Researcher: A histidine sits on a helix at this site, alongside strands and proline-rich loops. The target is the ribosomal protein S18 acetylase RimI-like enzyme from Actinomycetes.

Target sequence: MHDDRTTAPTTPAPSSTSLPDGYAFAPVPPTSEEYVRLREISGLSPRTPAQAAGALANSWAWITARTEEGALAAMGRVLGDGTWYFHLADIATDPAHQRQGLGRAVMEHLIARIDEAAPPHPYITLLADPPGQRLYRSLGFVESDPSLGMRLPR

Starting minibinder: EPPLTERQKRTLRVARALYKRAEAAGDEAYMRLIVEGFLREMLKQAGAAPDSPEEIARKKRRYMRLFLEAIAQ

Predicted complex (target, then binder):
Amino acid sequence: MHDDRTTAPTTPAPSSTSLPDGYAFAPVPPTSEEYVRLREISGLSPRTPAQAAGALANSWAWITARTEEGALAAMGRVLGDGTWYFHLADIATDPAHQRQGLGRAVMEHLIARIDEAAPPHPYITLLADPPGQRLYRSLGFVESDPSLGMRLPR
Amino acid sequence: EPPLTERQKRTLRVARALYKRAEAAGDEAYMRLIVEGFLREMLKQAGAAPDSPEEIARKKRRYMRLFLEAIAQ
């Protein structure tokens, strides 16, 4: 039982990221099969094996949250140049493992990794689908006004 | 050295599980990524205080020894 009337979300995040008991971080990519499956079961658009291979090989950083048996429970990745410009993608949690704080833990881990590698003032971006927007705002993300997020349809 | 925390012990168990799966699949590149990720995560969990290069190397050797013992099962 928790009171959700807590005060301002601008309090700095703790310096260390933790997962609930039964999970551990593994800062490795998922396998291709794990990646494709987790995108599918979490409602993200499908990717071909070649697209998966590219994401696995070419992302600046990956984090996975795993059960003790090694099953993939959540993932996230960072695209970027490693020095100042970073983009968070593929933030996904297996529906069977939701409401355990895994999405937040993944995000905090990746943000800490960026902050460690690229002080001062890394530029950290994402495109926020509606289900994740409350989480991202609680981590301090804001809309990029006056800049717009834009995509070229293909 | 300090005993492993419960979180570090869990990290070791997960890394072992992933390594054994990669080994069974013959995926040597992924095995290497697992080891590198394991060492990074163990160092992150060990503390926020900056370490000298010598301290980091010593911790890596300890964690690598523990990992090798775990996968020898």
């Amino acid at each position: 039982m928790h009171d959700d009337r807590t005060t301002a979300p601008t309090t700095p995040a703790p310096s260390s990221t933790s997962l609930p008991d039964g999970y551990a971080f593994a800062p490795v990519p998922p396998t291709s099969e794990e990646y494709v499956r987790l995108r599918e079961i979490s409602g993200l658009s499908p990717r071909t094996p070649a697209q998966a291979a590219g994401a696995l090989a070419n992302s600046w950083a990956w984090i996975t949250a795993r059960t003790e048996e090694g099953a993939l429970a959540a993932m996230g990745r960072v695209l970027g140049d490693g020095t100042w410009y970073f983009h968070l993608a593929d933030i996904a949690t297996d529906p069977a493992h939701q409401r355990q704080g895994l999405g937040r833990a993944v995000m905090e881990h990746l943000i800490a990794r960026i902050d460690e590698a690229a002080p001062p003032h890394p530029y950290i971006t994402l495109l926020a689908d509606p289900p994740g927007q409350r989480l991202y705002r609680s981590l301090g993300f804001v809309e990029s006004d006056p800049s717009l997020g834009m995509r070229l349809p293909r | 050295e300090p005993p492993l925390t419960e979180r570090q012990k869990r990290t070791l168990r997960v890394a072992r599980a992933l390594y054994k799966r990669a080994e069974a699949a013959g995926d040597e590149a992924y095995m290497r990524l697992i080891v590198e990720g394991f060492l990074r995560e163990m160092l992150k969990q060990a503390g926020a205080a900056p370490d000298s290069p010598e301290e980091i190397a010593r911790k890596k050797r300890r964690y690598m020894r523990l990992f090798l013992e775990a996968i020898a099962q």

Modeller: The structures and outcomes here are all computed predictions, not measurements. Each round mutates the binder and is judged against the best design so far.

Researcher: I'm tempted to drop L18→E + Y30→L. On binder helix 1, L18 rests against target R66 and G70; on helix 2, Y30 touches target V28 and T31 and hydrogen-bonds to the target's P29 backbone. Would I miss a better binder?

Modeller: No, drop it; predicted binding declines sharply. No reliable pose emerges, so neither mutation can be singled out.

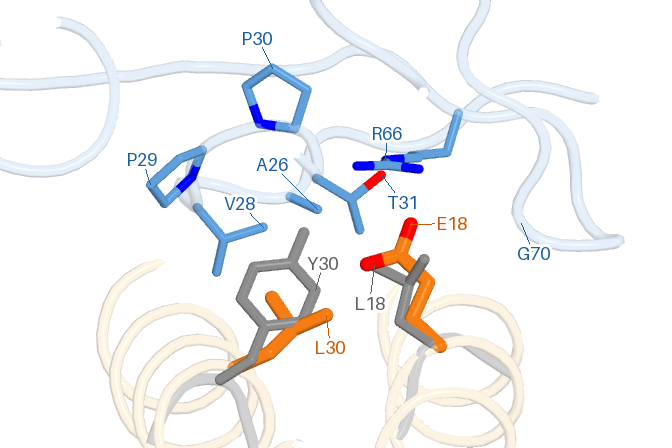
L18→E + Y30→L laid onto the earlier pose, with old side chains gray, new ones orange and target residues, including V28 and R66, blue. Here and below, any dashes link polar atoms that lie close in one sampled model; some don't hold up in repeat predictions, and the text doesn't count them.

Researcher: Binder V14, in helix 1, nestles against target A24, R66 and E68. Does binding get worse or better with V14→H?

Modeller: Much worse, most likely. The binder cannot be placed confidently; a bulky, polar ring may not fit where valine does.

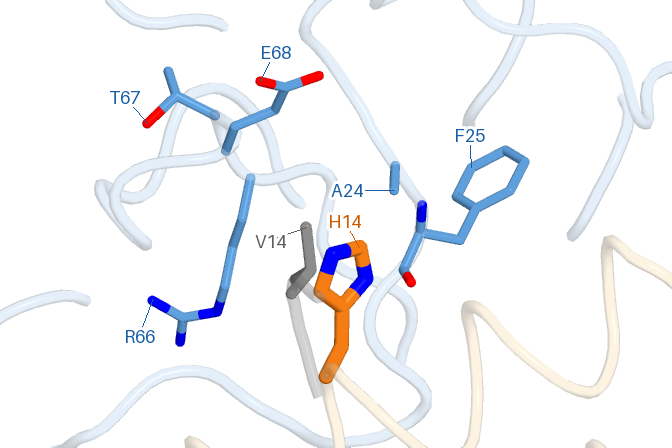
V14→H beside target A24, R66 and E68.

Researcher: Binder R21 forms a salt bridge with target E34 and bonds to the target's G70 backbone, near its like-charged R66. Any benefit from L18→E + R21→G?

Modeller: None. It's a large predicted liability, with no dependable pose. Losing both leucine's packing and arginine's bonds may unseat helix 1.

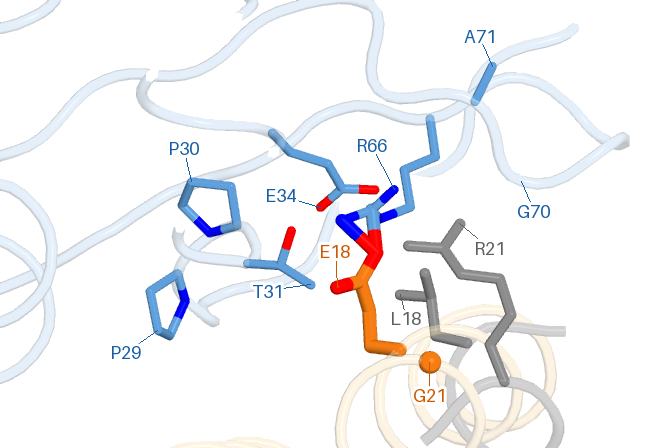
L18→E + R21→G near target E34, R66 and G70.

Researcher: Binder R7 touches target S18, and binder Y30 lies along target V28, P29 and T31. Before I order R7→Q + Y30→R, does it hurt binding?

Modeller: No, it's predicted to help, and both mutations carry forward. Q7 still touches target S18. R30 keeps the bond to target P29 and contact with T31, despite approaching the target's positive R66. Arginine suits backbone carbonyls, but either mutation could explain the gain.

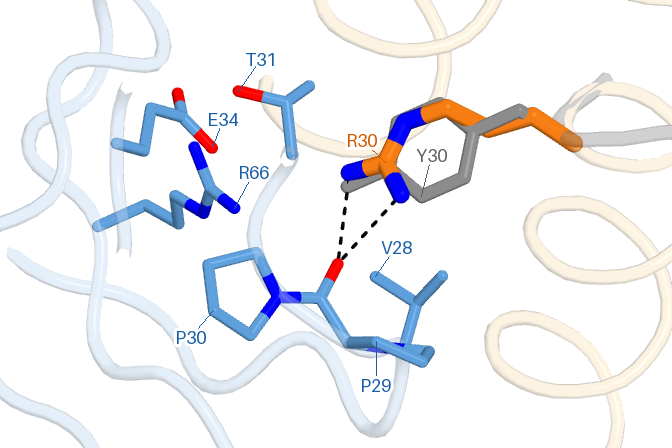
Y30→R beside target P29, T31 and R66.

Researcher: Binder A17 only grazes target E69. How do you rate A17→D?

Modeller: Harmful, most likely. D17 brushes target E68, and although binder I34 gains contact with target V28, contacts with target G70 and T31 are lost. An acid beside two glutamates probably suffers repulsion.

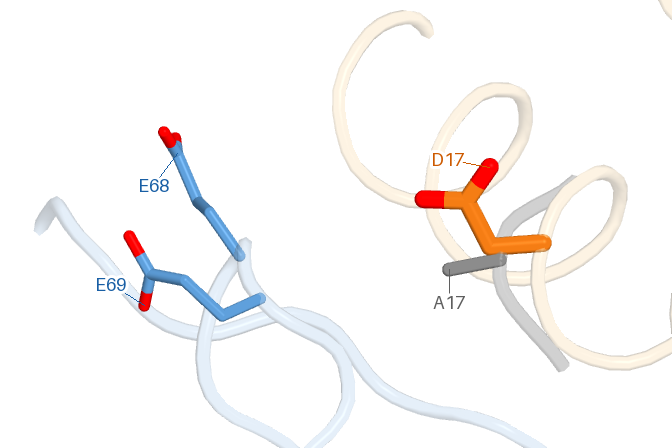
A17→D near target E68 and E69.

Researcher: Binder R30 bonds to the target's P29 backbone, while binder L33 skims target V28 and P29. Suppose R30→T + L33→Y were introduced?

Modeller: Binding would probably weaken greatly. Y33 lies against target P27, V28 and P29, but T30 makes no lasting contact, and binder L18 and K44 lose packing. Threonine may be too short, or tyrosine may shift the binder.

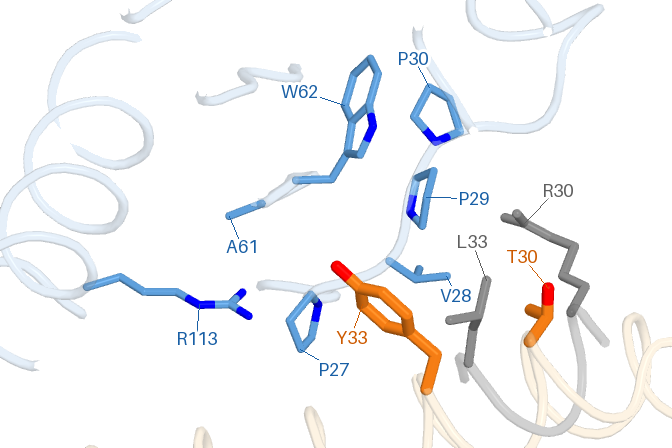
R30→T + L33→Y along target P27, V28 and P29.

Researcher: Binder G37 hardly reaches target P27. Would skipping G37→Y mean missing a better binder?

Modeller: No, modelled binding falls steeply. Y37 bonds to the target's F25 backbone and covers its A26, P27 and V28, while binder R21 loses its bond to target G70. The contacts don't readily explain so large a drop; perhaps the ring displaces the helices.

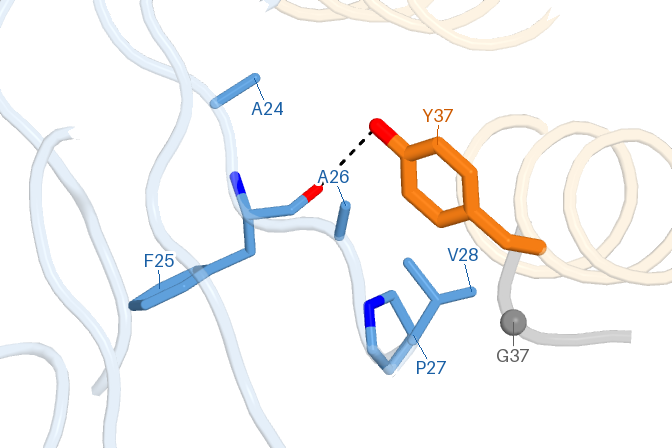
G37→Y beside target F25, A26, P27 and V28.

Researcher: Is binding worse or better with V14→S + R30→Y? That replaces the valine against target A24, R66 and E68, and the arginine at target P29 and T31.

Modeller: Most likely neither, so it isn't kept. S14 bonds to the target's T67 backbone, and Y30 to its R66 and P29 backbone. New hydrogen bonds may offset the lost valine packing.

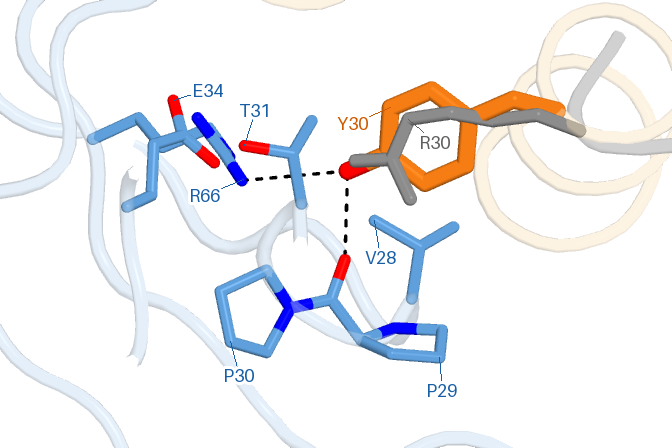
R30→Y near target V28, P29, T31 and R66.

Researcher: Binder K44, in helix 2, leans on the target's histidine, H109. Any benefit from K44→R?

Modeller: Yes, a predicted benefit, and it joins the best design so far. R44 keeps that packing and adds hydrogen bonds to target H109 and the target's T17 backbone. Its branched guanidinium group probably bridges helix and loop better than lysine's single amine.

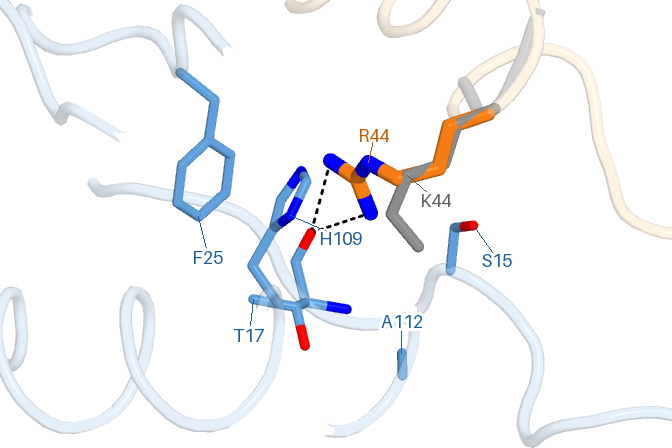
K44→R with target T17 and H109.

Researcher: Binder T11 brushes target A24 and F25, and binder R30 still holds the target's P29 backbone. Does T11→M + R30→N hurt?

Modeller: Yes, predicted binding suffers badly. M11 stays peripheral, N30 only skims target T31, and packing thins elsewhere. Asparagine may be too short for the backbone bond, though methionine could contribute.

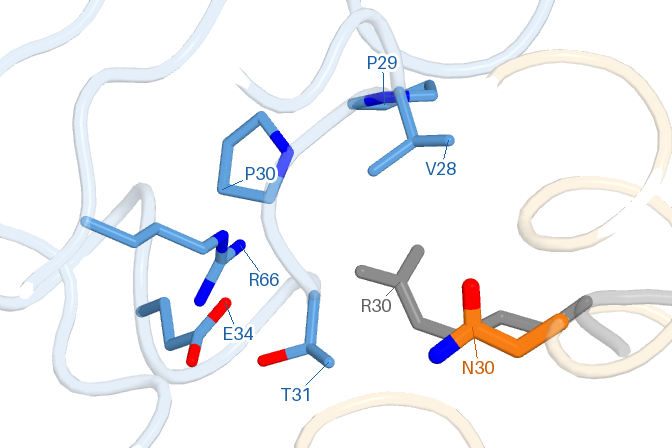
R30→N near target P29 and T31.

Researcher: Binder I34 grazes target V28, while binder R44 bridges target T17 and H109. Rate I34→F + R44→K.

Modeller: Very harmful, most likely. F34 settles against target V28, but K44 loses both hydrogen bonds. Undoing the arginine's gain probably explains part, and the larger ring may add strain.

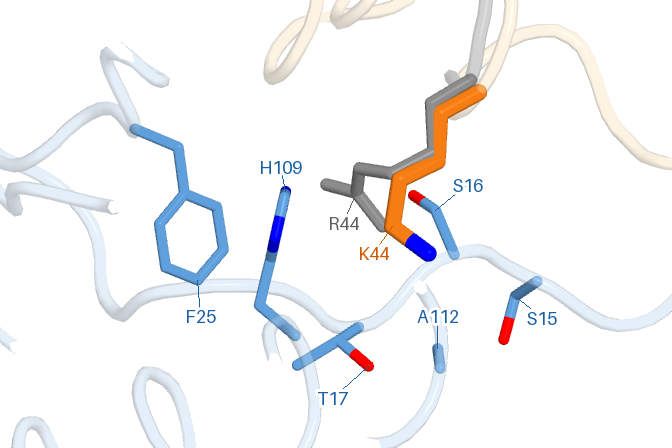
R44→K beside target T17 and H109.

Researcher: What would happen with V14→T + R44→I, replacing that same bridge and the valine against target A24, R66 and E68?

Modeller: Binding would probably weaken a lot. T14 keeps much of the packing and bonds to the target's T67 backbone, but I44 scarcely reaches target H109. Isoleucine's side chain cannot hydrogen-bond, making it the likelier cause.

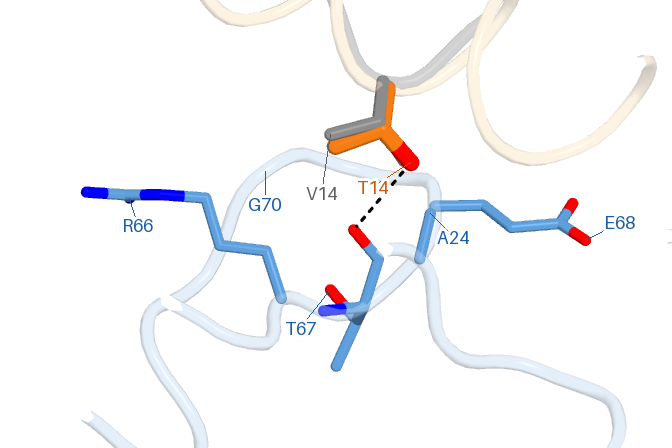
V14→T with target A24, R66 and T67.

Researcher: Binder L33 skims target V28 and P29, and binder R40 lies against the target's like-charged R113. Would I miss an improvement by dropping L33→I + R40→Y?

Modeller: No, it's predicted to bind about the same, and isn't kept. I33 meets target V28, while Y40 touches target P12 and bonds to target E116. The added contacts and the removal of a like-charge pairing bring no clear gain.

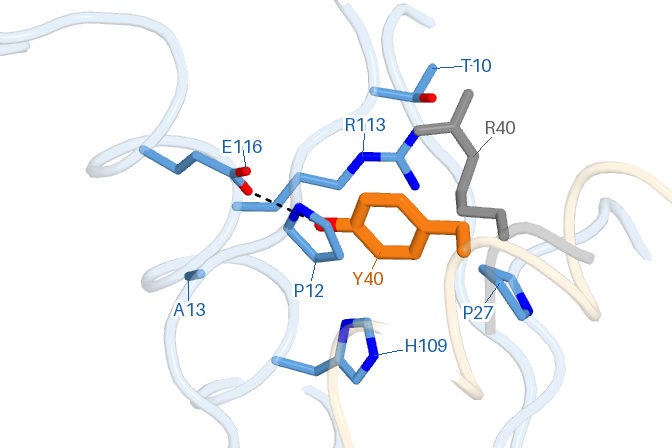
R40→Y near target P12, R113 and E116.

Researcher: Binder L18 sits against target R66 and G70, and binder I34 just reaches target V28. Worse or better with L18→K + I34→W?

Modeller: Far worse, most likely, with no trustworthy pose. Lysine could repel target R66, and tryptophan could crowd the interface.

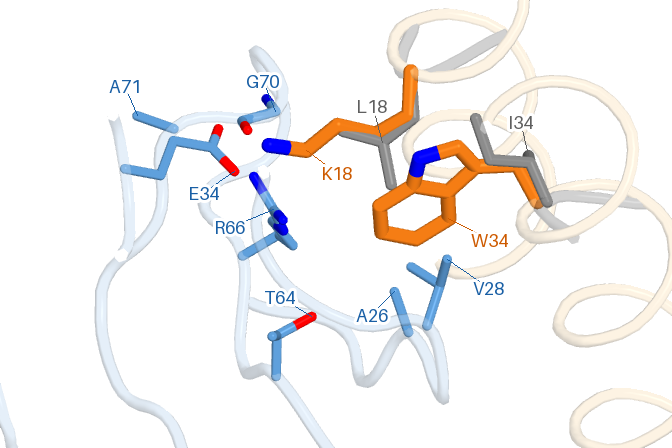
L18→K + I34→W laid onto the earlier pose, near target V28, R66 and G70.

Researcher: Any benefit from R40→D + R44→N, replacing the arginine against target R113 and the one bonded to target T17 and H109?

Modeller: None; it's a predicted liability. Binder Q7 picks up a bond to the target's T17 backbone, but D40 finds no stable partner and N44 only brushes target H109. Both may be too short, even though aspartate's charge complements target R113.

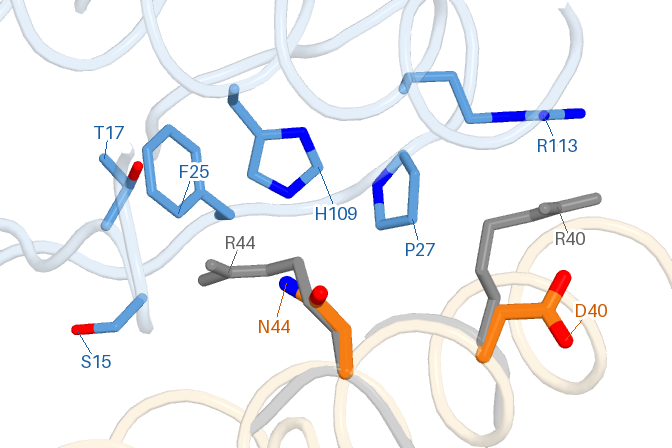
R40→D + R44→N near target T17, H109 and R113.

Researcher: L18→W + R44→L changes the leucine at target R66 and G70, plus the bridging arginine. Before it goes on the order sheet, does it hurt?

Modeller: Yes, expected binding suffers severely, and no convincing pose remains. Excess bulk at binder position 18 and lost hydrogen bonds at 44 are both plausible causes.

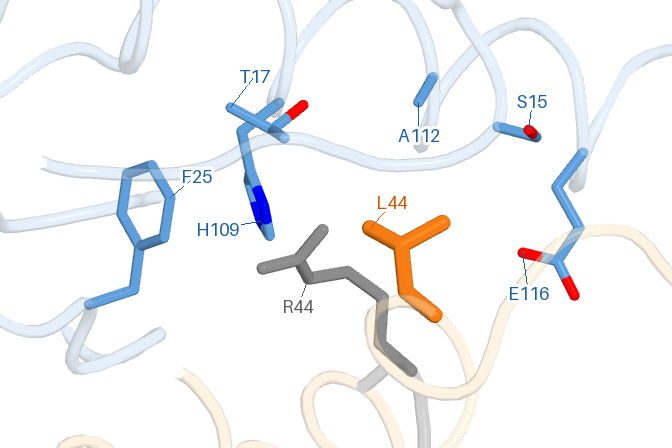
R44→L with target T17, F25 and H109.

Researcher: Binder E41 rests on target F25 and P27 and, like binder R44, bonds to target H109. How do you rate E41→V + R44→K?

Modeller: Strongly harmful, most likely. V41 retains only target P27, while K44 touches target T17 and forms a salt bridge with target E116. Neither holds the histidine, which may explain the loss.

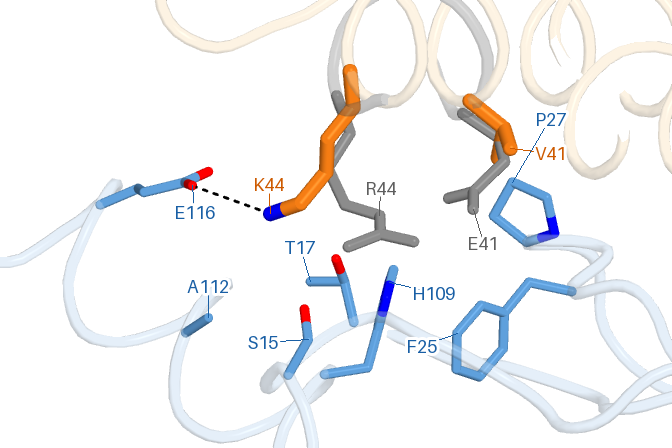
E41→V + R44→K near target P27, H109 and E116.

Researcher: Suppose R40→N + E41→D replaced the arginine against target R113 and the glutamate at target F25, P27 and H109?

Modeller: Binding would probably weaken sharply. N40 has no persistent contact, D41 touches only target P27, and the unchanged binder R44 loses both hydrogen bonds. Glutamate's extra length may help organize this network, though the pair doesn't isolate it.

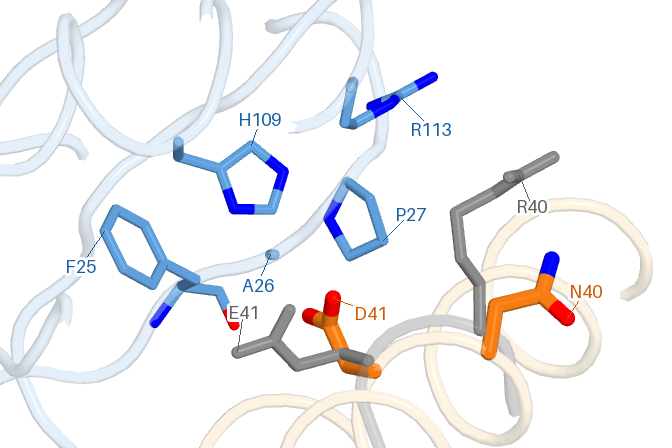
R40→N + E41→D near target F25, P27, H109 and R113.

Researcher: Which design is best overall?

Modeller: The one carrying R7→Q + Y30→R + K44→R. It is predicted to bind far better than the start, with a confidently modelled interface.

Final sequence: EPPLTEQQKRTLRVARALYKRAEAAGDEARMRLIVEGFLREMLRQAGAAPDSPEEIARKKRRYMRLFLEAIAQ

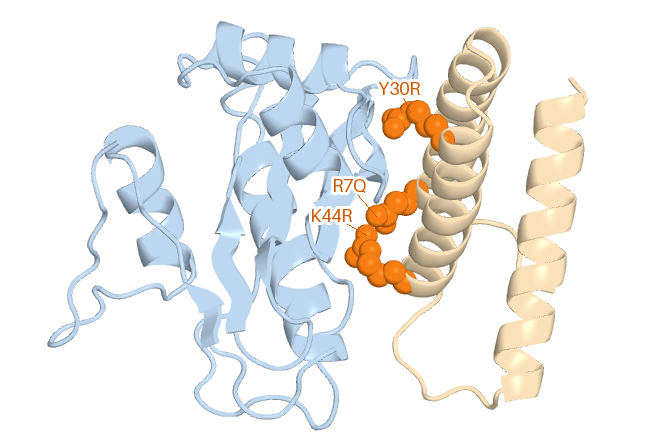
The final complex, with the target pale blue, the binder pale orange and side chains that differ from the start as orange spheres.

Researcher: What does this target want from a binder?

Modeller: The predictions favor long, hydrogen-bonding side chains on helix 2. Binder E41 and R44 engage target H109, with R44 also reaching the target's T17 backbone; arginine over lysine there is the only gain traced to one mutation. Binder position 30 appears to need enough reach for the target's P29 backbone, which arginine and tyrosine both have.

On helix 1, they favor a compact residue at 14 and leucine at 18 against target R66, although 18 is never mutated alone. Binder R10 and R13 pair with target D21 and E68, but are untested.

They disfavor histidine at binder position 14, aspartate at 17 and tyrosine at 37. Paired mutations also warn against charge or bulk at 18, aromatics at 34, and shorter side chains at 30, 41 or 44. Extra contacts alone don't ensure better predicted binding.